Researcher: Which surface does this nanobody cover on its target, a bacterial ABM domain-containing protein? Here are the starting sequences.

Target: MSKKLSIIRFKPKPEHYDDFLQDVIENGKEREPGTHFVMKKDDEVIAIVIRDSEGFEQSAQDGVVNWLDERRPMLQEFDPVNRHTIPMTGDLIE

Nanobody: QVQLQESGGGLVQAGGSLRLSCAASGSTFSRYNFGWYRQAPGKQRELVAHSKLYTPSQYADSVKGRFTISRDNAKNTVYLQMNSLKPEDTAVYYCNAVRYFFFGPPKTYWGQGTQVTVSS

Structure prediction before any mutation:
């Protein structure tokens, strides 16, 4: 498969909502235009990204984990299993 | 891009104090983790103090209670206040900046270093 679509839900604490939203927007601007989107919905911030197929370096994966770990104090847990994020990734059908 | 310039090093007697500065130029100072590292001759570079986003600062055991890392967002500058200096604190001190991304590898930058020499 040549492209993947990922949707990641976050639930920022109310006092951190605006700063977290801005952080996600700024983070996405490092990507090629048309490959990232940010949605506000109720108390959630939702990141939507289009990327080439799976298969990236461990350093990139470690970066994602570190990014999230820094921000866990700004976030609420969805539930004990998902914790601070609910991700979904699948094949992009065009 | 971030460029880092350390200053404030020098010669000081044991028991004295120094304040190191790390001026960051470029974008988005508030989005970076900053740290101070040091390297003595013949030794590996070691973490001294780390100012992470959204969490308390961390310190090497050897400097706890003596060194303090801080930020001045208005001046885009990170500081290391070093008190009660000992000869074993003698090293080149490096400023480090790291930004993590949700969807890509981290970006890491280093300063050129500033020498600290503590005489007995």
């Amino acid at each position: 498969m040549s492209k993947k679509l990922s949707i990641i839900r976050f639930k920022p604490k109310p006092e951190h909502y605006d700063d977290f939203l801005q952080d996600v927007i700024e983070n996405g601007k490092e990507r090629e235009p048309g490959t990232h989107f940010v949605m506000k919905k109720d108390d959630e911030v939702i990141a939507i990204v289009i990327r080439d197929s799976e298969g990236f370096e461990q350093s990139a994966q470690d970066g994602v984990v570190n990014w999230l770990d820094e921000r866990r104090p700004m976030l609420q847990e969805f539930d004990p299993v998902n914790r601070h994020t609910i991700p979904m990734t699948g094949d992009l059908i065009e | 891009q971030v460029q880092l310039q350390e200053s404030g090093g020098g010669l000081v007697q044991a028991g004295g104090s120094l304040r190191l500065s790390c001026a960051a130029s470029g974008s988005t100072f508030s989005r970076y983790n900053f740290g101070w590292y040091r390297q003595a001759p013949g030794k590996q570079r070691e973490l001294v103090a780390h100012s992470k986003l959204y969490t308390p600062s961390q310190y090497a055991d050897s400097v706890k209670g003596r060194f303090t890392i801080s930020r001045d967002n208005a001046k885009n500058t990170v500081y290391l206040q070093m008190n009660s200096l000992k000869p074993e604190d003698t090293a080149v001190y490096y400023c480090n900046a790291v930004r993590y991304f949700f969807f890509g590898p981290p970006k890491t930058y280093w300063g050129q270093g500033t020498q600290v020499t503590v005489s007995s």

Modeller: It covers helices, a loop and part of the neighbouring sheet. The target's acidic D19, D23, E26, E30 and E70 lie alongside nonpolar I8, F10 and W67. Numbering runs sequentially along each chain, without an antibody scheme. All structures and binding effects here are inferred by computation, not observed.

Researcher: What does R31K do in the binder's CDR1?

Modeller: It ranks level with the parent sequence, the best design so far, which stays. Arginine forms salt bridges with the target's D19 and E26 and touches D23. Lysine keeps only the E26 bridge, so the rest seems dispensable.

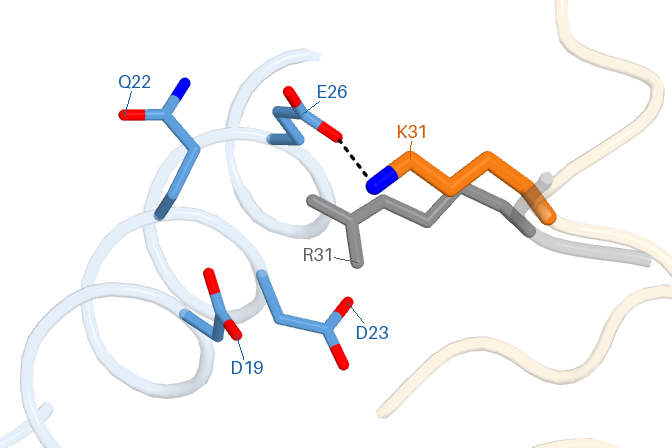
R31K near target D19, D23 and E26, with the old side chain gray, the new one orange and target residues blue. Here and below, any dashes link polar atoms that lie close in one sampled model; some don't hold up in repeat predictions, and the text doesn't count them.

Researcher: And R31Y?

Modeller: That ranks higher and becomes the parent sequence. The salt bridges go, and tyrosine rests against the target's D23 and E26. A broad ring may suit this helix better than a flexible charged chain, since exposed salt bridges compete with water.

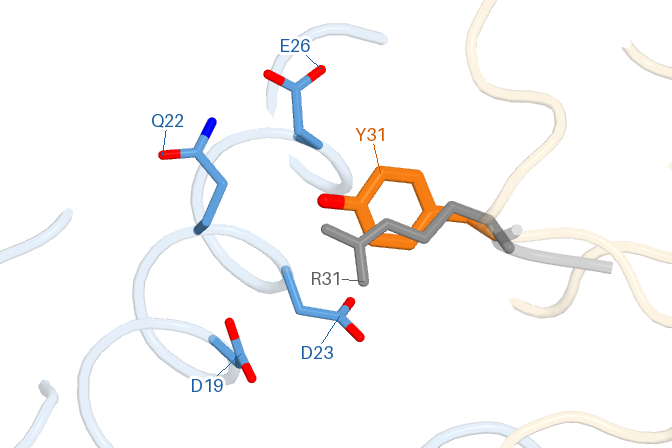
R31Y beside target D19, D23 and E26.

Researcher: What about F101G in CDR3?

Modeller: It ranks lower and is dropped. Phenylalanine lies against the target's N27 and E30, whereas glycine only grazes the surface. The binder's K107 also loses its salt bridge to E30. Either loss could matter in this version of the loop.

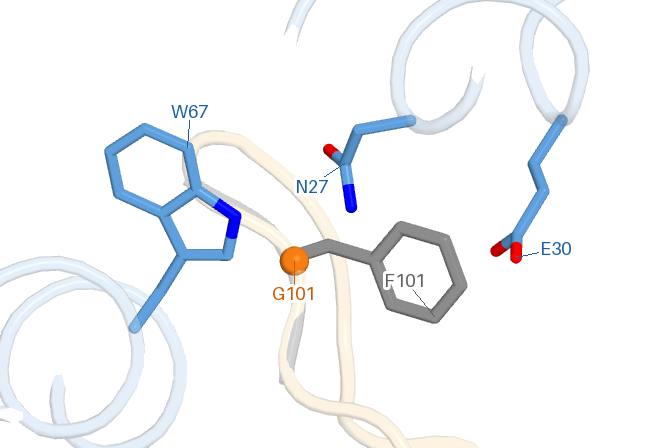
F101G with target N27, E30 and W67.

Researcher: Next door, how does F102L fare?

Modeller: The ranking holds steady, so phenylalanine stays. In the parent sequence it touches the target's V49 and W67. Leucine meets I8, F10 and W67, with a backbone hydrogen bond to N27. This hydrophobic patch apparently doesn't require a ring.

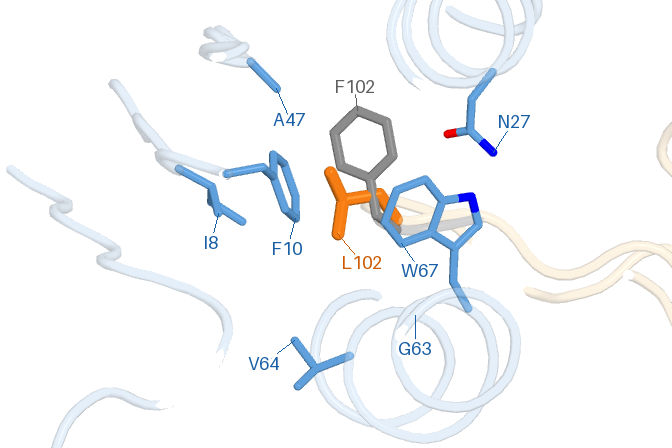
F102L among target I8, F10, N27 and W67.

Researcher: Suppose Y31N, Y100Q, F101H and F102I come together?

Modeller: The design ranks far lower and is discarded. The original rings touch the target's D23, E26, N27, E30, V49, N66, W67 and E70, but the variant cannot be placed reliably. Losing so much aromatic surface may be responsible, though no single mutation can be blamed.

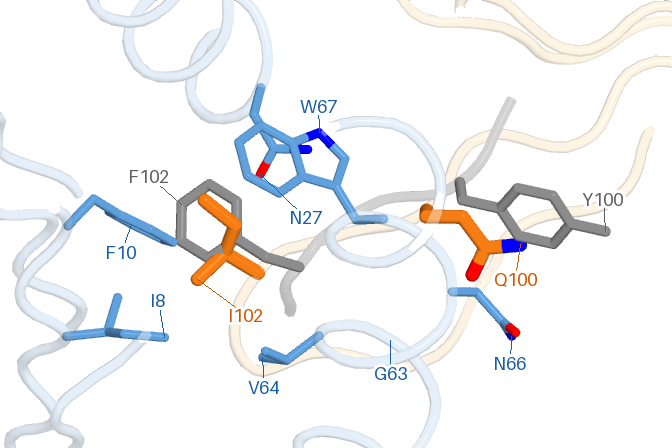
F102I and Y100Q near target F10, N66 and W67.

Researcher: And Y31K, N33S, F101R and F102L?

Modeller: This combination ranks lower, leaving the parent sequence unchanged. The binder's K31 and R101 trade ring contacts for salt bridges to the target's E26 and E30. Serine preserves the hydrogen bond to target E70, and leucine sits against F10 and W67. The binder's Y54 loses a hydrogen bond to D23. The added charge pairs seem not to repay the combined losses.

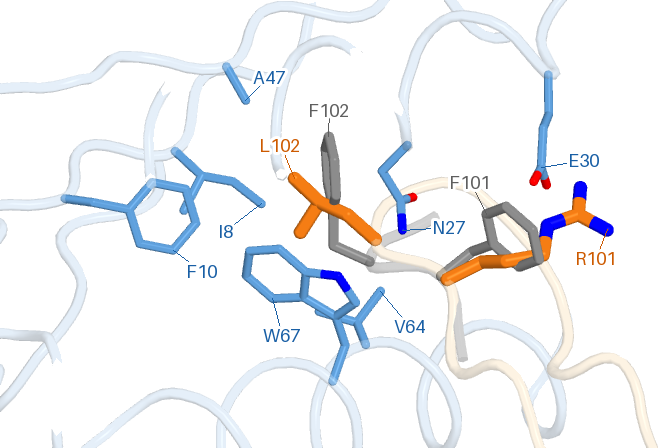
F102L and F101R near target F10, E30 and W67.

Researcher: What does F102I do alone?

Modeller: It ranks neither higher nor lower and isn't kept. Isoleucine retains the target's W67 and exchanges V49 for F10, V24, N27 and A47, with backbone hydrogen bonds to target N27 and R31. The binder's T28 and Y32 gain hydrogen bonds to E30, while its Y100 leaves E70. The extra contacts bring no clear advantage.

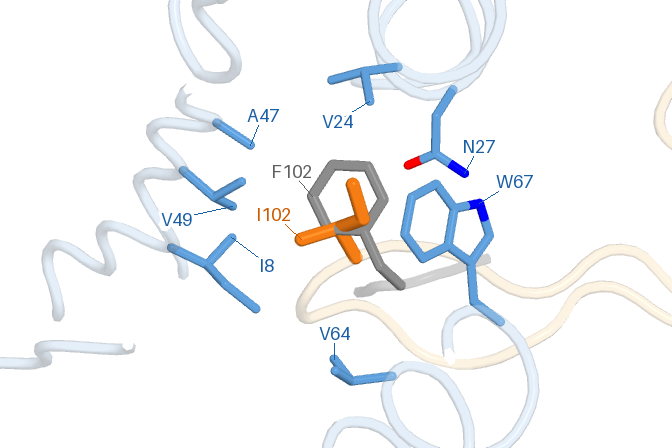
F102I among target V24, N27, A47 and W67.

Researcher: Further along CDR3, what about P105L?

Modeller: The rank is essentially unchanged, and proline remains. It only brushes the target's S59, and leucine finds no lasting partner, so little seems to be at stake.

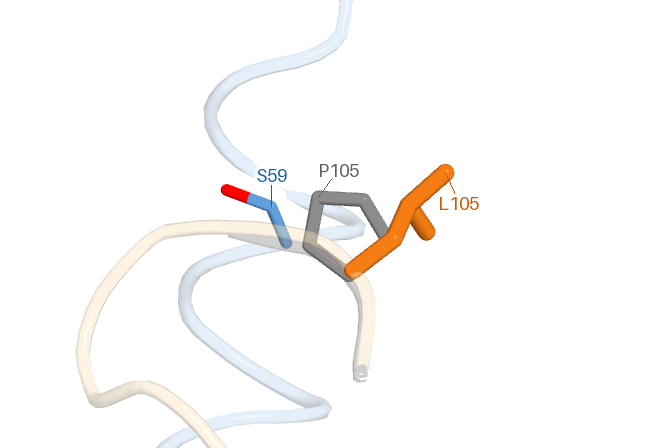
P105L near target S59.

Researcher: And K107H?

Modeller: It ranks alongside the parent sequence, which stands. Lysine's salt bridge to the target's E30 becomes a simple contact with histidine, suggesting that this charge pair contributes little.

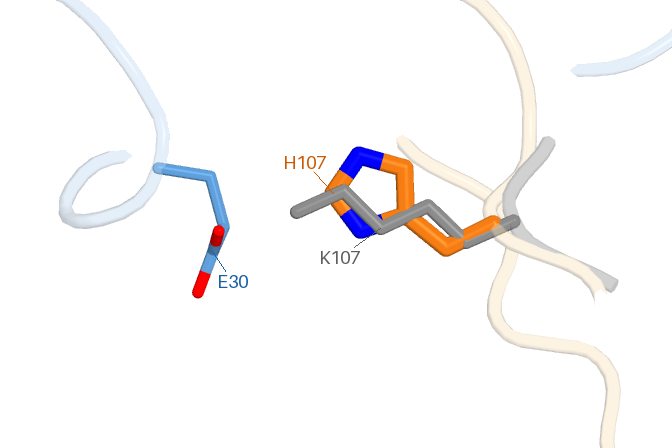
K107H beside target E30.

Researcher: What happens with L53K in CDR2, plus F101G, F102I and F103V?

Modeller: This ranks far higher, and all are carried forward. Leucine hardly reaches the target, whereas lysine forms a salt bridge with its D23 and a backbone hydrogen bond to E70, despite the nearby positive R71. Glycine gives up the ring's contacts. Isoleucine nestles among the target's I8, F10, V24, N27 and W67, and valine adds I8 to the old ring's partners, V49 and R51. The binder's S27 and T28 gain hydrogen bonds to E30, while its N33 and Y100 let go of E70.

F101G alone ranks lower and F102I alone is neutral, so context may matter, with smaller residues perhaps letting CDR3 settle differently. No single mutation can take the credit.

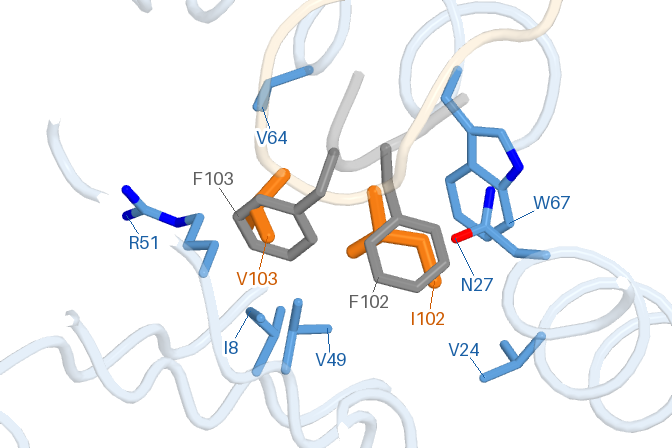
F102I and F103V near target I8, V24, V49 and W67.

Researcher: From there, what does V103N do?

Modeller: It ties with the new parent sequence, so valine stays. Asparagine leaves the target's I8, V49 and R51 to hydrogen-bond with S6 and touch F56. The polar contact may offset the lost hydrophobic ones.

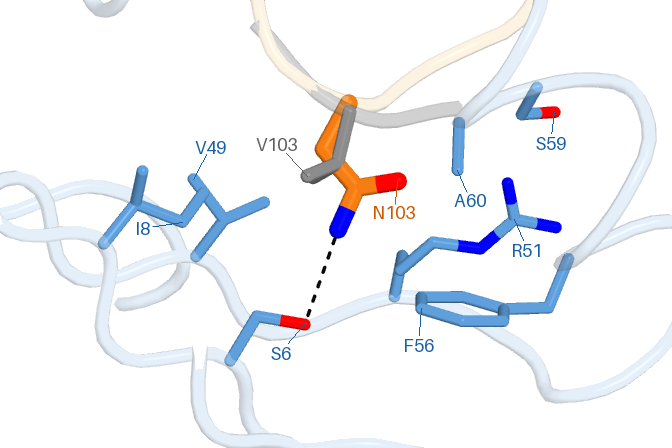
V103N among target S6, I8, V49 and F56.

Researcher: How does Y31K fare in this background?

Modeller: Far lower in rank, and it is rejected. Tyrosine now lies along the target's E26, K29 and E30, and with lysine no dependable binding arrangement is predicted. As with the original arginine, a positive chain seems a poor substitute for the ring, and target K29 might also repel it.

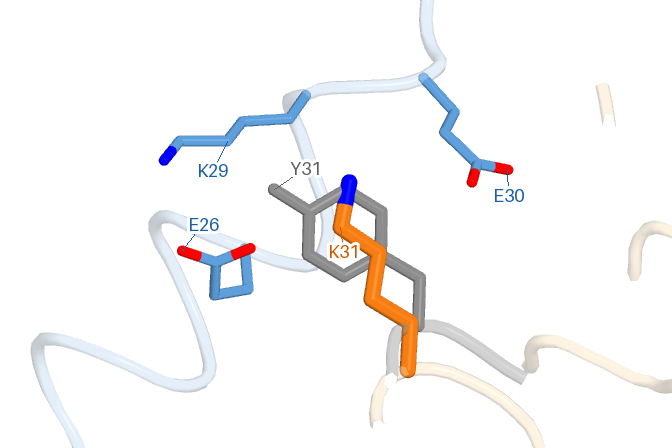
Y31K beside target E26, K29 and E30.

Researcher: What about P106E in CDR3?

Modeller: The variant ranks lower, so proline is retained. Proline touches the target's G63, while glutamate forms a salt bridge with target R31, and the binder's P105 loses S59. Contacts gained elsewhere with target V64 and V65 don't rescue it. Proline's rigidity may help shape the loop.

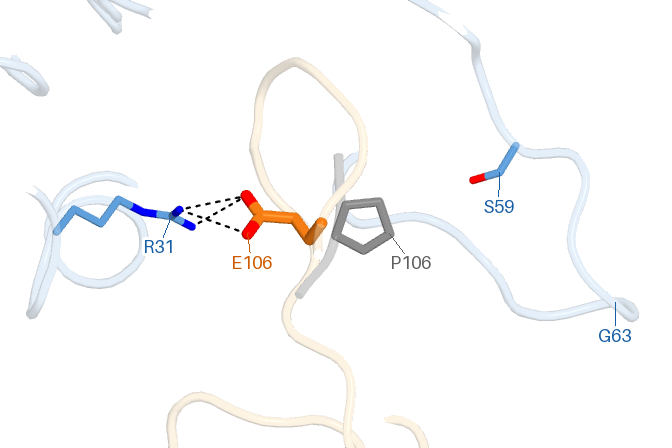
P106E with target R31, S59 and G63.

Researcher: And G101R?

Modeller: Its rank is much the same, and glycine stays. Where glycine skims the surface, arginine leans against the target's R31, and the binder's V103 gains contact with S6. Repulsion between the arginines may cancel the added contact.

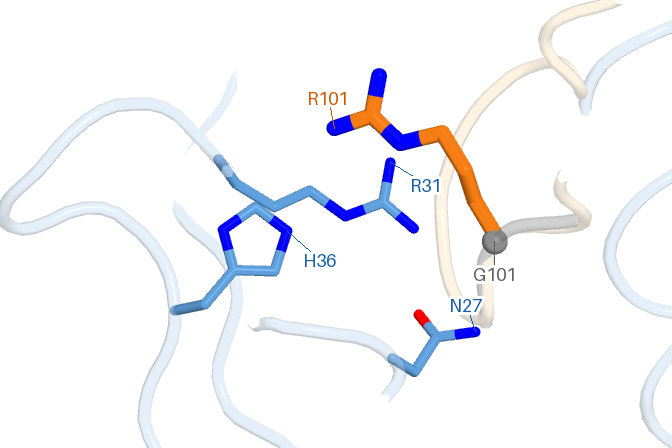
G101R near target N27, R31 and H36.

Researcher: What does G104D do in the same loop?

Modeller: It ranks lower and is set aside. Glycine only skirts the target's R51, S59, A60 and G63. Aspartate forms a salt bridge with target R31, but the binder's T28 and R99 lose hydrogen bonds to E30 and the K29 backbone. Those losses, or the cost of stripping water from a charge, may outweigh the bridge.

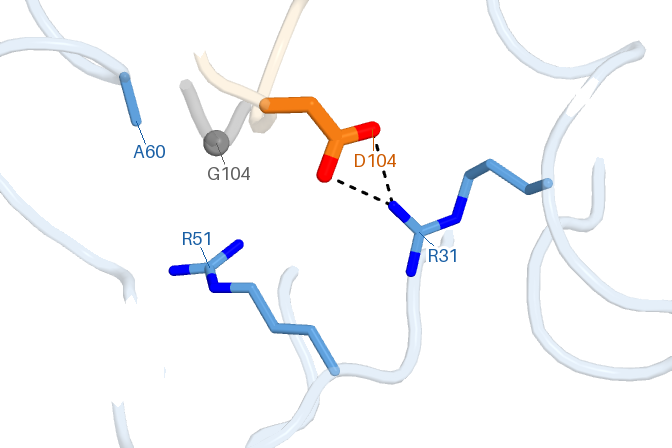
G104D with target R31, R51 and A60.

Researcher: And G104Y?

Modeller: Tyrosine ranks higher and joins the parent sequence. Its ring reaches the target's N27, R31, H36 and V49, plausibly filling space that glycine leaves empty without adding a charge. The binder's V103 gains a backbone hydrogen bond to R51 and contact with F56, though its Y100 loses N27 and W67.

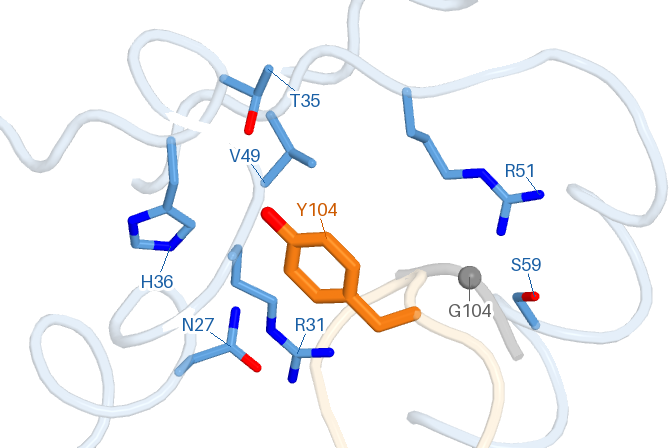
G104Y among target N27, R31, H36 and V49.

Researcher: What about Y54I, G101Y, Y104F and P105S together?

Modeller: They rank lower and aren't adopted. In CDR2, isoleucine keeps the target's E70 and R71 but lacks tyrosine's contact with M74 and hydrogen bond to D23. The binder's K53 loses its D23 salt bridge too. The new Y101 touches target R31, phenylalanine exchanges N27 for R51, and serine hydrogen-bonds to S59 and D62. Losing hold of D23 is a plausible cause, but the mutations aren't separated.

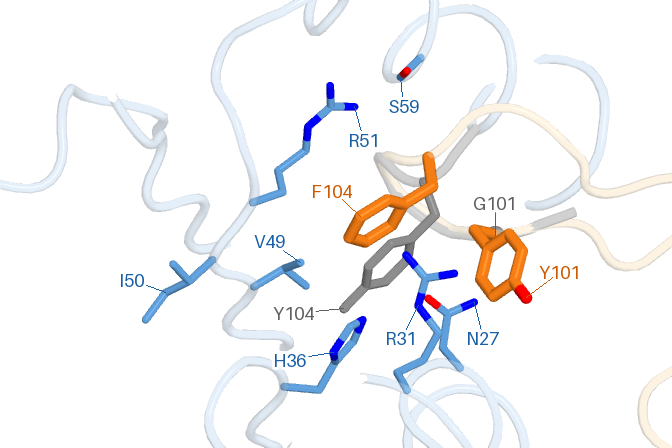
Y104F and G101Y near target N27, R31, H36 and V49.

Researcher: Which design is best overall?

Modeller: The one carrying R31Y, L53K, F101G, F102I, F103V and G104Y. It ranks far higher than the start, with a confidently predicted interface.

Final sequence: QVQLQESGGGLVQAGGSLRLSCAASGSTFSYYNFGWYRQAPGKQRELVAHSKKYTPSQYADSVKGRFTISRDNAKNTVYLQMNSLKPEDTAVYYCNAVRYGIVYPPKTYWGQGTQVTVSS

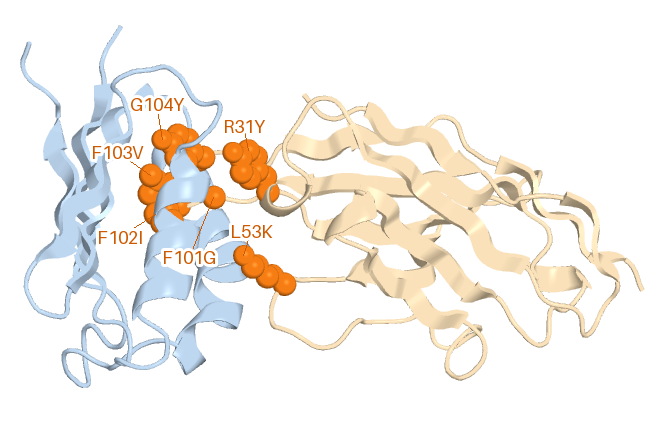
The final complex, with the target pale blue, the binder pale orange and side chains that differ from the start as orange spheres.

Researcher: So what does this target want from a binder?

Modeller: The predictions favor tyrosine at binder position 31, along the target's E26, K29 and E30, and at 104, against its N27, R31, H36 and V49. Each has support from a single mutation. They also favor a hydrophobic residue at 102, facing the target's I8, F10 and W67, and keeping proline at 106. The binder's K53 and Y54 hold the target's D23 and E70, though neither is tested alone. Position 103 accepts valine or asparagine, and glycine at 101 is favored only alongside its companion mutations.

The predictions argue against a positive residue at binder position 31, acids at 104 or 106, and replacing several aromatic residues with polar ones at once. Despite this target's many charges, a well-fitted side chain generally looks more useful than an extra salt bridge.